The target was RNA 2',3'-cyclic phosphodiesterase from Propionibacteriaceae.

Target sequence: MGARLFTAIVPPDRVVEELDAFLEPRRVAEPRLRWTRPETWHLTTAFMPDVPDGSLDRLVEGLDQAAARTPAFDLALAGGGAFPHALETRLLWLGVMEAAVQPLAQLAERSRNAAVRSGVRVDGARFTPHLSLARAGRPLDTTRLIRVLDTFEAPGWFADELVLVQSHLHDQARRYEVLERFTLAGHPGEERTRKPYDTGE

Starting minibinder sequence: SKEEYLKLMFNTNKEIAKEKGISEDKFDELLRDFGLPVDGDFSDVEDSDATEQSLIFLAEYLFELDEDDVEELN

Predicted structure:
Amino acid sequence: MGARLFTAIVPPDRVVEELDAFLEPRRVAEPRLRWTRPETWHLTTAFMPDVPDGSLDRLVEGLDQAAARTPAFDLALAGGGAFPHALETRLLWLGVMEAAVQPLAQLAERSRNAAVRSGVRVDGARFTPHLSLARAGRPLDTTRLIRVLDTFEAPGWFADELVLVQSHLHDQARRYEVLERFTLAGHPGEERTRKPYDTGE
Amino acid sequence: SKEEYLKLMFNTNKEIAKEKGISEDKFDELLRDFGLPVDGDFSDVEDSDATEQSLIFLAEYLFELDEDDVEELN
Repeated sequence: MGARLFTAIVPPDRVVEELDAFLEPRRVAEPRLRWTRPETWHLTTAFMPDVPDGSLDRLVEGLDQAAARTPAFDLALAGGGAFPHALETRLLWLGVMEAAVQPLAQLAERSRNAAVRSGVRVDGARFTPHLSLARAGRPLDTTRLIRVLDTFEAPGWFADELVLVQSHLHDQARRYEVLERFTLAGHPGEERTRKPYDTGE
Repeated sequence: SKEEYLKLMFNTNKEIAKEKGISEDKFDELLRDFGLPVDGDFSDVEDSDATEQSLIFLAEYLFELDEDDVEELN
């Protein structure tokens, strides 16, 4: 039985605190939404529903190599969105600033490629970058809430770390467990040299 | 093939929904809401990238559900 894993960027505590404070009165005003807990907020870059235990070491090594080749970049959450659409919402989310769309897409593509090379099943699509805020058990019109989300003046941060997370389907208290952290390249174009004992490429 | 991959994603979502205890009728309703074929037939898909994106969003939705969410959903 394989593990359910995903790779992601996690906003730093100061961004989480600002977003949480911004959302608090909105959460109080909308009891029909189930709000994602702030400690679990993330931007998914690859989702792997079934990773065999025997594949994990190779996956970790591949992700480390992918992160090392990918320049760190400035990132900010921006723009409210809904899926499938704002009038009948099942999932409410925040997007990213325009300048971060391409760097994040590159990181996502490289993360998925690392999983594929490791023999791991992974999602194949480029998807809209998003951070999930809430879900609805019945379709809900969130048009007004999205306009409010669009007023959030998000603090930016320097995205320099990719995380590998295990999702625990049956453990509500420990839903997400960080397995590994990978440092991105420090400057645009800078190439990170792997340490000598990581030679299994 | 892309069709085989879409079917894999569909079956994975169906398995997650079953493990979470979501009724078959409610799962079909979610598929319709996400713009996905309830029979899992992807042979005539016009926009396979949009379809795959919808399958990914559905997977996120299902995975995030806790017991209270499922009870409310059903």

All structures and changes in binding were computed, not measured.

The first step, F57L+F63T, replaced two aromatic residues in binder helix 3. F57 had packed against target F83, L91 and H130, and F63 against target R4, S167, L169 and Y176. Predicted binding was greatly reduced, and the starting design remained the parent sequence. The variant could not be placed reliably on the target. Lost aromatic packing was a plausible cause, although the two effects could not be separated.

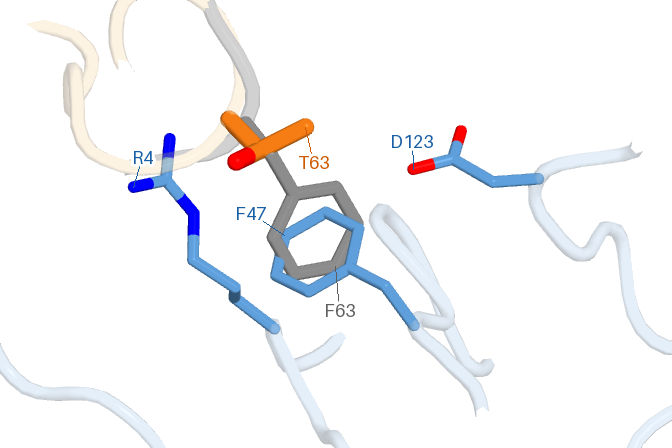
F63T with target R4, F47 and D123, the old binder overlaid on the new pose (old side chain gray, new orange, target residues blue). These views use one predicted model apiece and draw its polar contacts as dashes; the description keeps to bonds found in a majority of the models.

F57M+L65Y changed the same F57 together with binder loop residue L65, whose backbone had hydrogen-bonded to target R175. This variant was predicted to bind more weakly and was discarded. M57 kept the phenylalanine's partners, but Y65 only grazed target R135 and R175, and binder L30 lost its packing and Y61 its hydrogen bond with target R90. Either substitution could have been responsible.

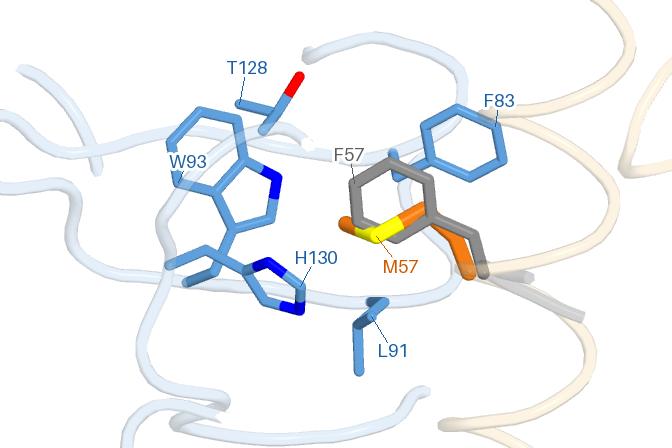
F57M with target F83, L91, W93, T128 and H130.

Y5H+E29D altered helices 1 and 2. Binder Y5 had hydrogen-bonded to the backbone of target V122, D123 and G124, while E29 had formed a salt bridge with target R90. Predicted binding was essentially unchanged, and the parent sequence was kept. Both shorter side chains largely lost their contacts, which were perhaps dispensable or offset by new ones, such as binder E60 against target L91.

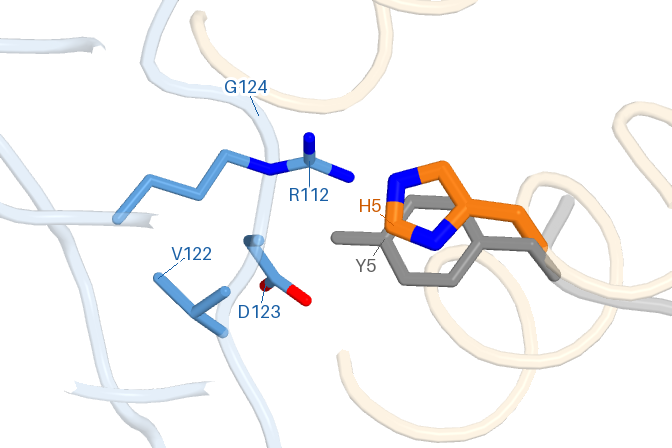
Y5H with target R112, V122, D123 and G124.

D68V removed a helix 4 carboxylate that had only brushed target R34. It made little difference to predicted binding and was not retained. The valine packed against R34, but binder D66 lost its salt bridge to that arginine, suggesting an even trade.

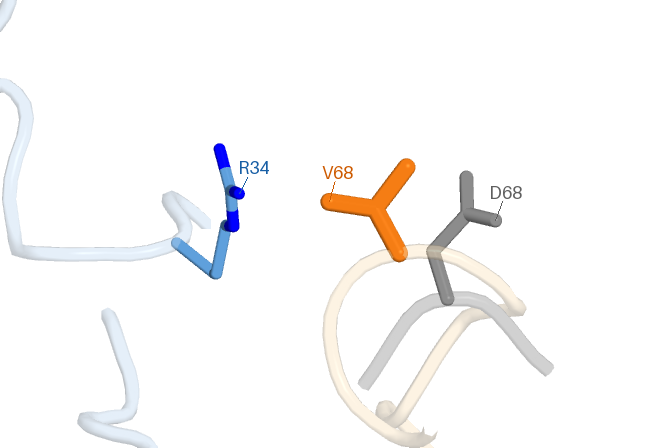
D68V with target R34.

T12V replaced a helix 1 threonine that had rested against target P49. Predicted binding was greatly improved, and the variant became the parent sequence. V12 still met P49, now joined by binder M9, while binder F63 gained packing with target H168 and binder E72 a salt bridge to target R34. Exchanging a hydroxyl for a methyl preserved the branched shape and probably suited the nonpolar proline ring better.

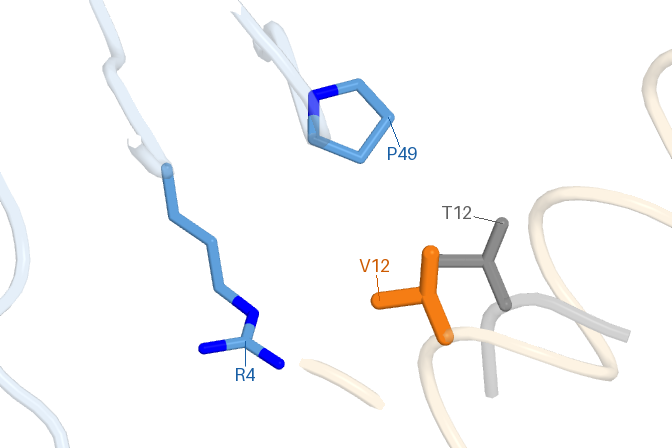
T12V with target R4 and P49.

A50E added a charge at a helix 3 position with no persistent target contact. The variant was predicted to bind about as tightly as the parent sequence, which stayed in place. E50 found no steady partner either, consistent with a position outside the interface.

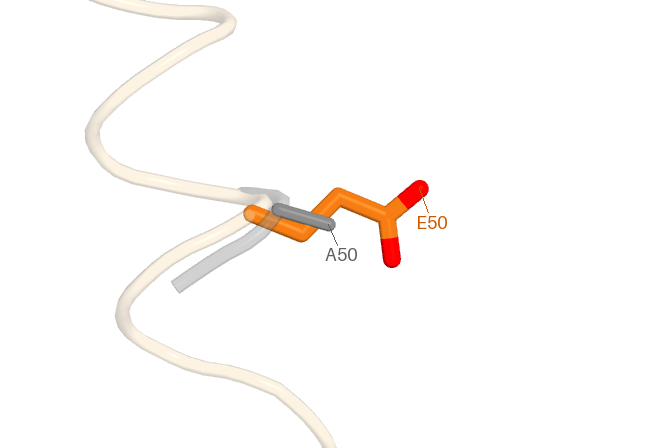
A50E, with no target residue near enough to be drawn.

In the next step, L65K replaced the binder loop leucine, which now lay only loosely against target R135 and R175. Predicted binding was sharply reduced, so leucine was kept. K65 made marginal contact with target R135 and G137, binder E64 lost its backbone hydrogen bond to target R175, and binder K20 left target L169. A positive charge near two target arginines may have unsettled this region.

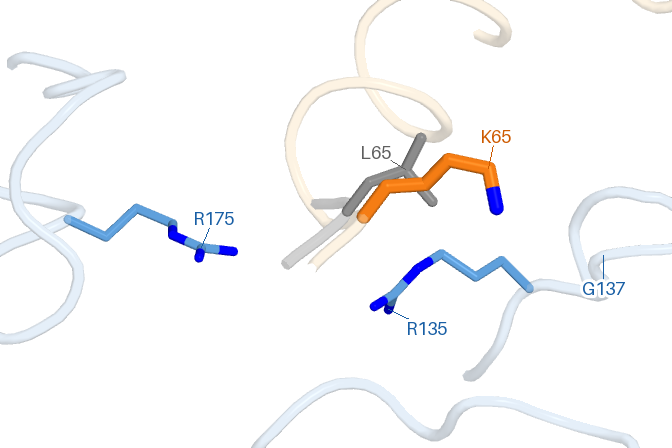
L65K with target R135, G137 and R175.

D49Y+S54M enlarged two helix 3 residues, of which D49 had skimmed target A125 and S54 had contacted target F83. With predicted binding about level, neither was carried forward. Y49 packed against target R126 and formed a backbone hydrogen bond with it, and M54 stayed on F83. Binder F34 lost its own contact with F83, possibly cancelling the gains.

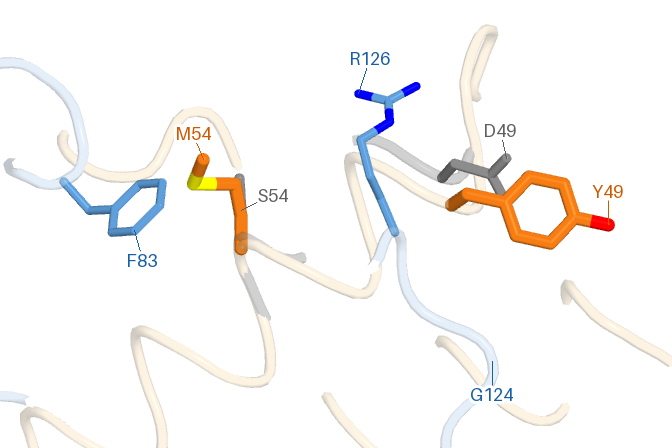
D49Y+S54M with target F83, G124 and R126.

F34V shrank a helix 2 residue that had lain against target F83 and R90. Predicted binding hardly moved, and the parent sequence stood. V34 touched target F83 and P84, and binder L58 also reached F83, which may have compensated for the missing ring.

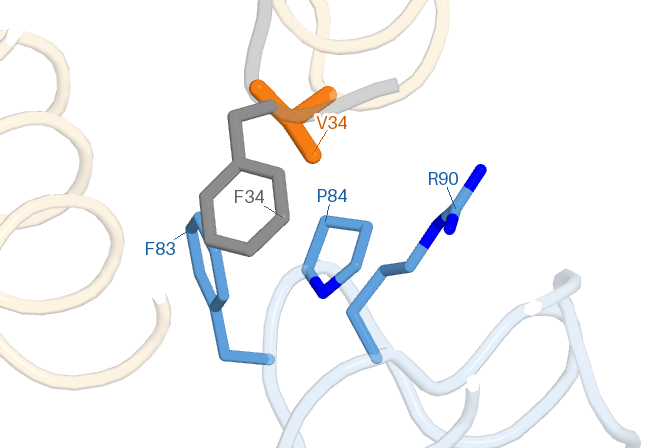
F34V with target F83, P84 and R90.

Y61R+L73P changed helices 3 and 4. Binder Y61 had packed against target R90 and R135 and hydrogen-bonded to R90 and the A136 backbone, while binder L73 had rested on target G137. The pair was predicted to bind far more weakly and was dropped. No dependable bound arrangement emerged. Arginine could have been repelled by the target's arginines, and proline could have distorted the helix end, but neither was tested alone.

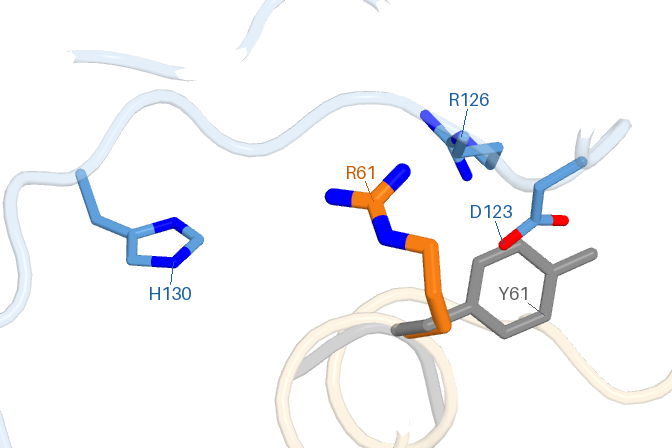
Y61R with target D123, R126 and H130, the old binder overlaid on the new pose.

E15K reversed the charge of a helix 1 residue at the fringe of target M1 and R4. It left predicted binding much the same and was not adopted. K15 had no lasting target contact, so charge probably mattered little here.

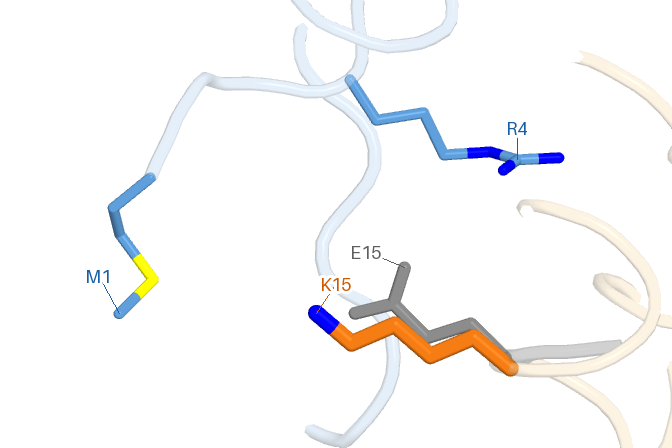
E15K with target M1 and R4.

F63L removed the helix 3 ring that lay against target S167, H168, L169, R175 and Y176. A large reduction in predicted binding followed, and phenylalanine was retained. L63 made only glancing contact with S167, L169 and R175, and its backbone no longer hydrogen-bonded to R175. Hydrophobicity alone was apparently insufficient on a surface suited to a broad, flat ring.

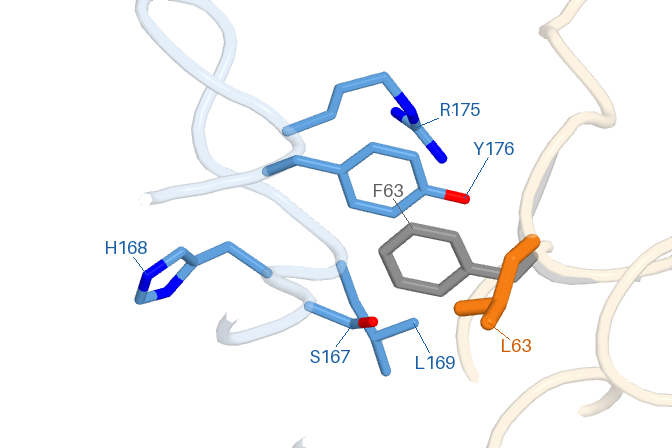
F63L with target S167, H168, L169, R175 and Y176.

K20L replaced a helix 1 lysine that touched target L169 and sat near the like charge of target R175. Predicted binding was reduced, and the lysine stayed. L20 still met L169, but binder E64 lost its backbone hydrogen bond to R175, and binder E72 its salt bridge to target R34. These indirect losses may have outweighed any relief from repulsion.

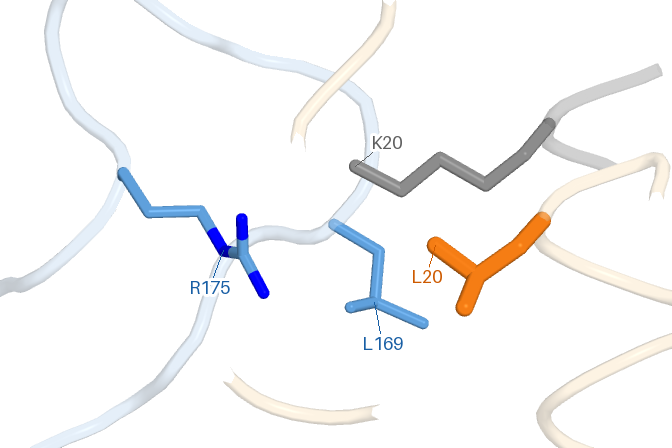
K20L with target L169 and R175.

E29L removed the helix 2 carboxylate paired with target R90. Predicted binding was effectively unchanged, and the substitution was set aside. L29 scarcely reached R90. Together with the earlier E29D variant, this suggested that the salt bridge contributed little.

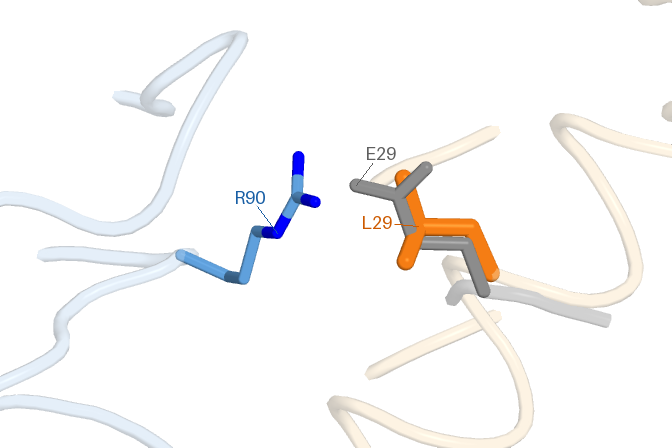
E29L with target R90.

L8V+L30Y changed two binder leucines, L8 in helix 1 against target P49 and R121, and L30 in helix 2 against target R90. The variant was predicted to bind much more weakly and was rejected. Y30 kept the R90 contact, whereas V8 lost P49 and barely reached R121. The contacts pointed to the shortened residue 8, although a cost from the bulkier Y30 could not be excluded.

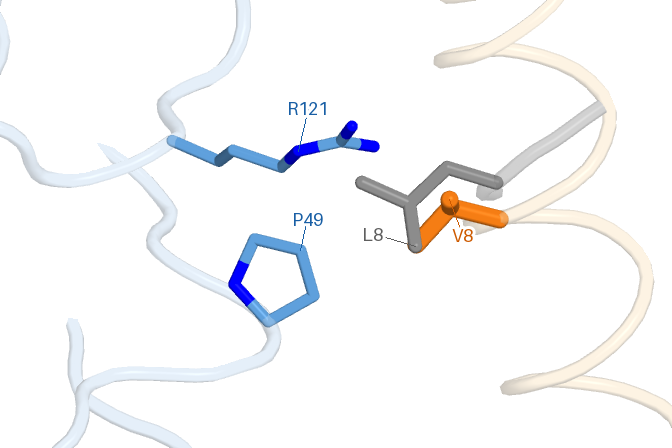
L8V with target P49 and R121.

L73E put a carboxylate in place of the helix 4 leucine covering target G137. This step reduced predicted binding and was not carried forward. E73 made no stable target contact, probably because a charged side chain favored solvent over the small patch that leucine had covered.

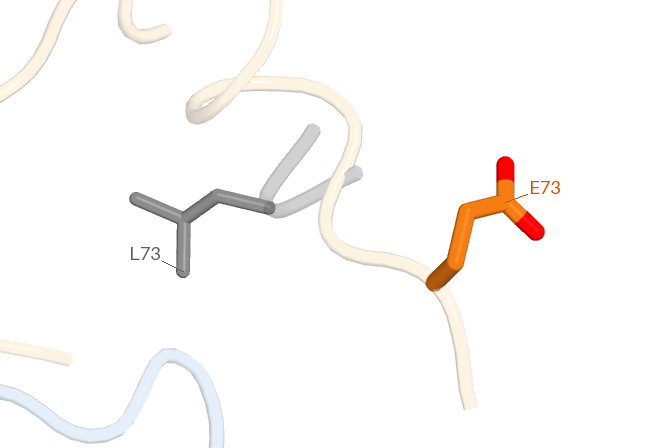
L73E, with the old binder overlaid on the new pose and no target residue near enough to be drawn.

L8Y+D69E enlarged binder L8, beside target P49 and R121, and helix 4 residue D69, which formed salt bridges with target R34 and R135. Predicted binding was improved, making this variant the parent sequence. Both new residues kept the same partners, while binder E19 gained a salt bridge to target R4 and binder K20 a hydrogen bond to the backbone of target L169. The ring may have covered its patch more fully, or the longer acid may have reached the arginines more easily, but neither effect was isolated.

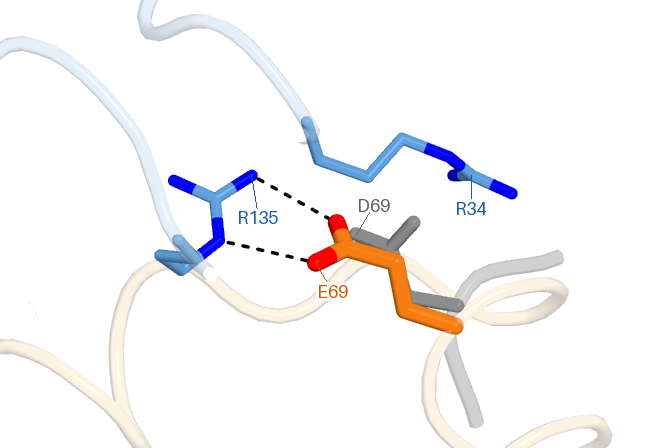
D69E with target R34 and R135.

The best design overall carried L8Y+T12V+D69E. It had a confidently modelled interface and was predicted to bind far more tightly than the starting design.

Final sequence: SKEEYLKYMFNVNKEIAKEKGISEDKFDELLRDFGLPVDGDFSDVEDSDATEQSLIFLAEYLFELDEDEVEELN

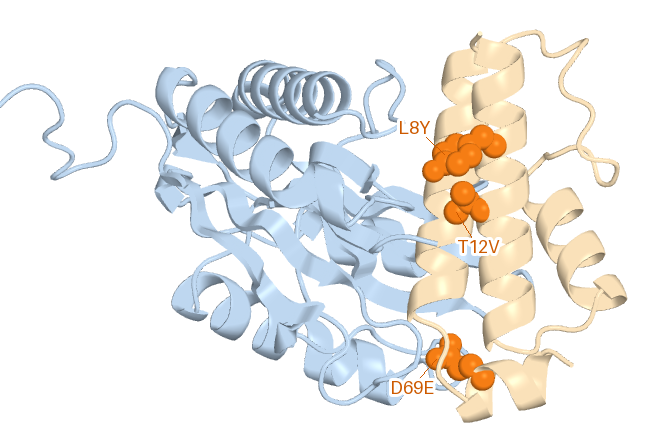
The final complex, with the target pale blue, the binder pale orange, and the L8Y, T12V and D69E side chains as orange spheres.

The predictions favored a binder that covered target P49 and R121 with nonpolar surface, using valine at position 12 and, less certainly, a large residue at position 8. In helix 3 they favored aromatic residues, most clearly F63 against the target segment around L169. F57 on target F83, L91 and H130, and Y61 between target R90 and R135, were supported only by paired substitutions. The favored design also kept lysine at binder position 20, leucines at 65 and 73, and an acid at 69 facing target R34 and R135. Changes to avoid were smaller side chains at 63 and probably 8, added positive charge near target R135, and a carboxylate at 73. Binder positions 5, 15, 29, 34, 49, 50, 54 and 68 tolerated the substitutions tried, without a predicted gain.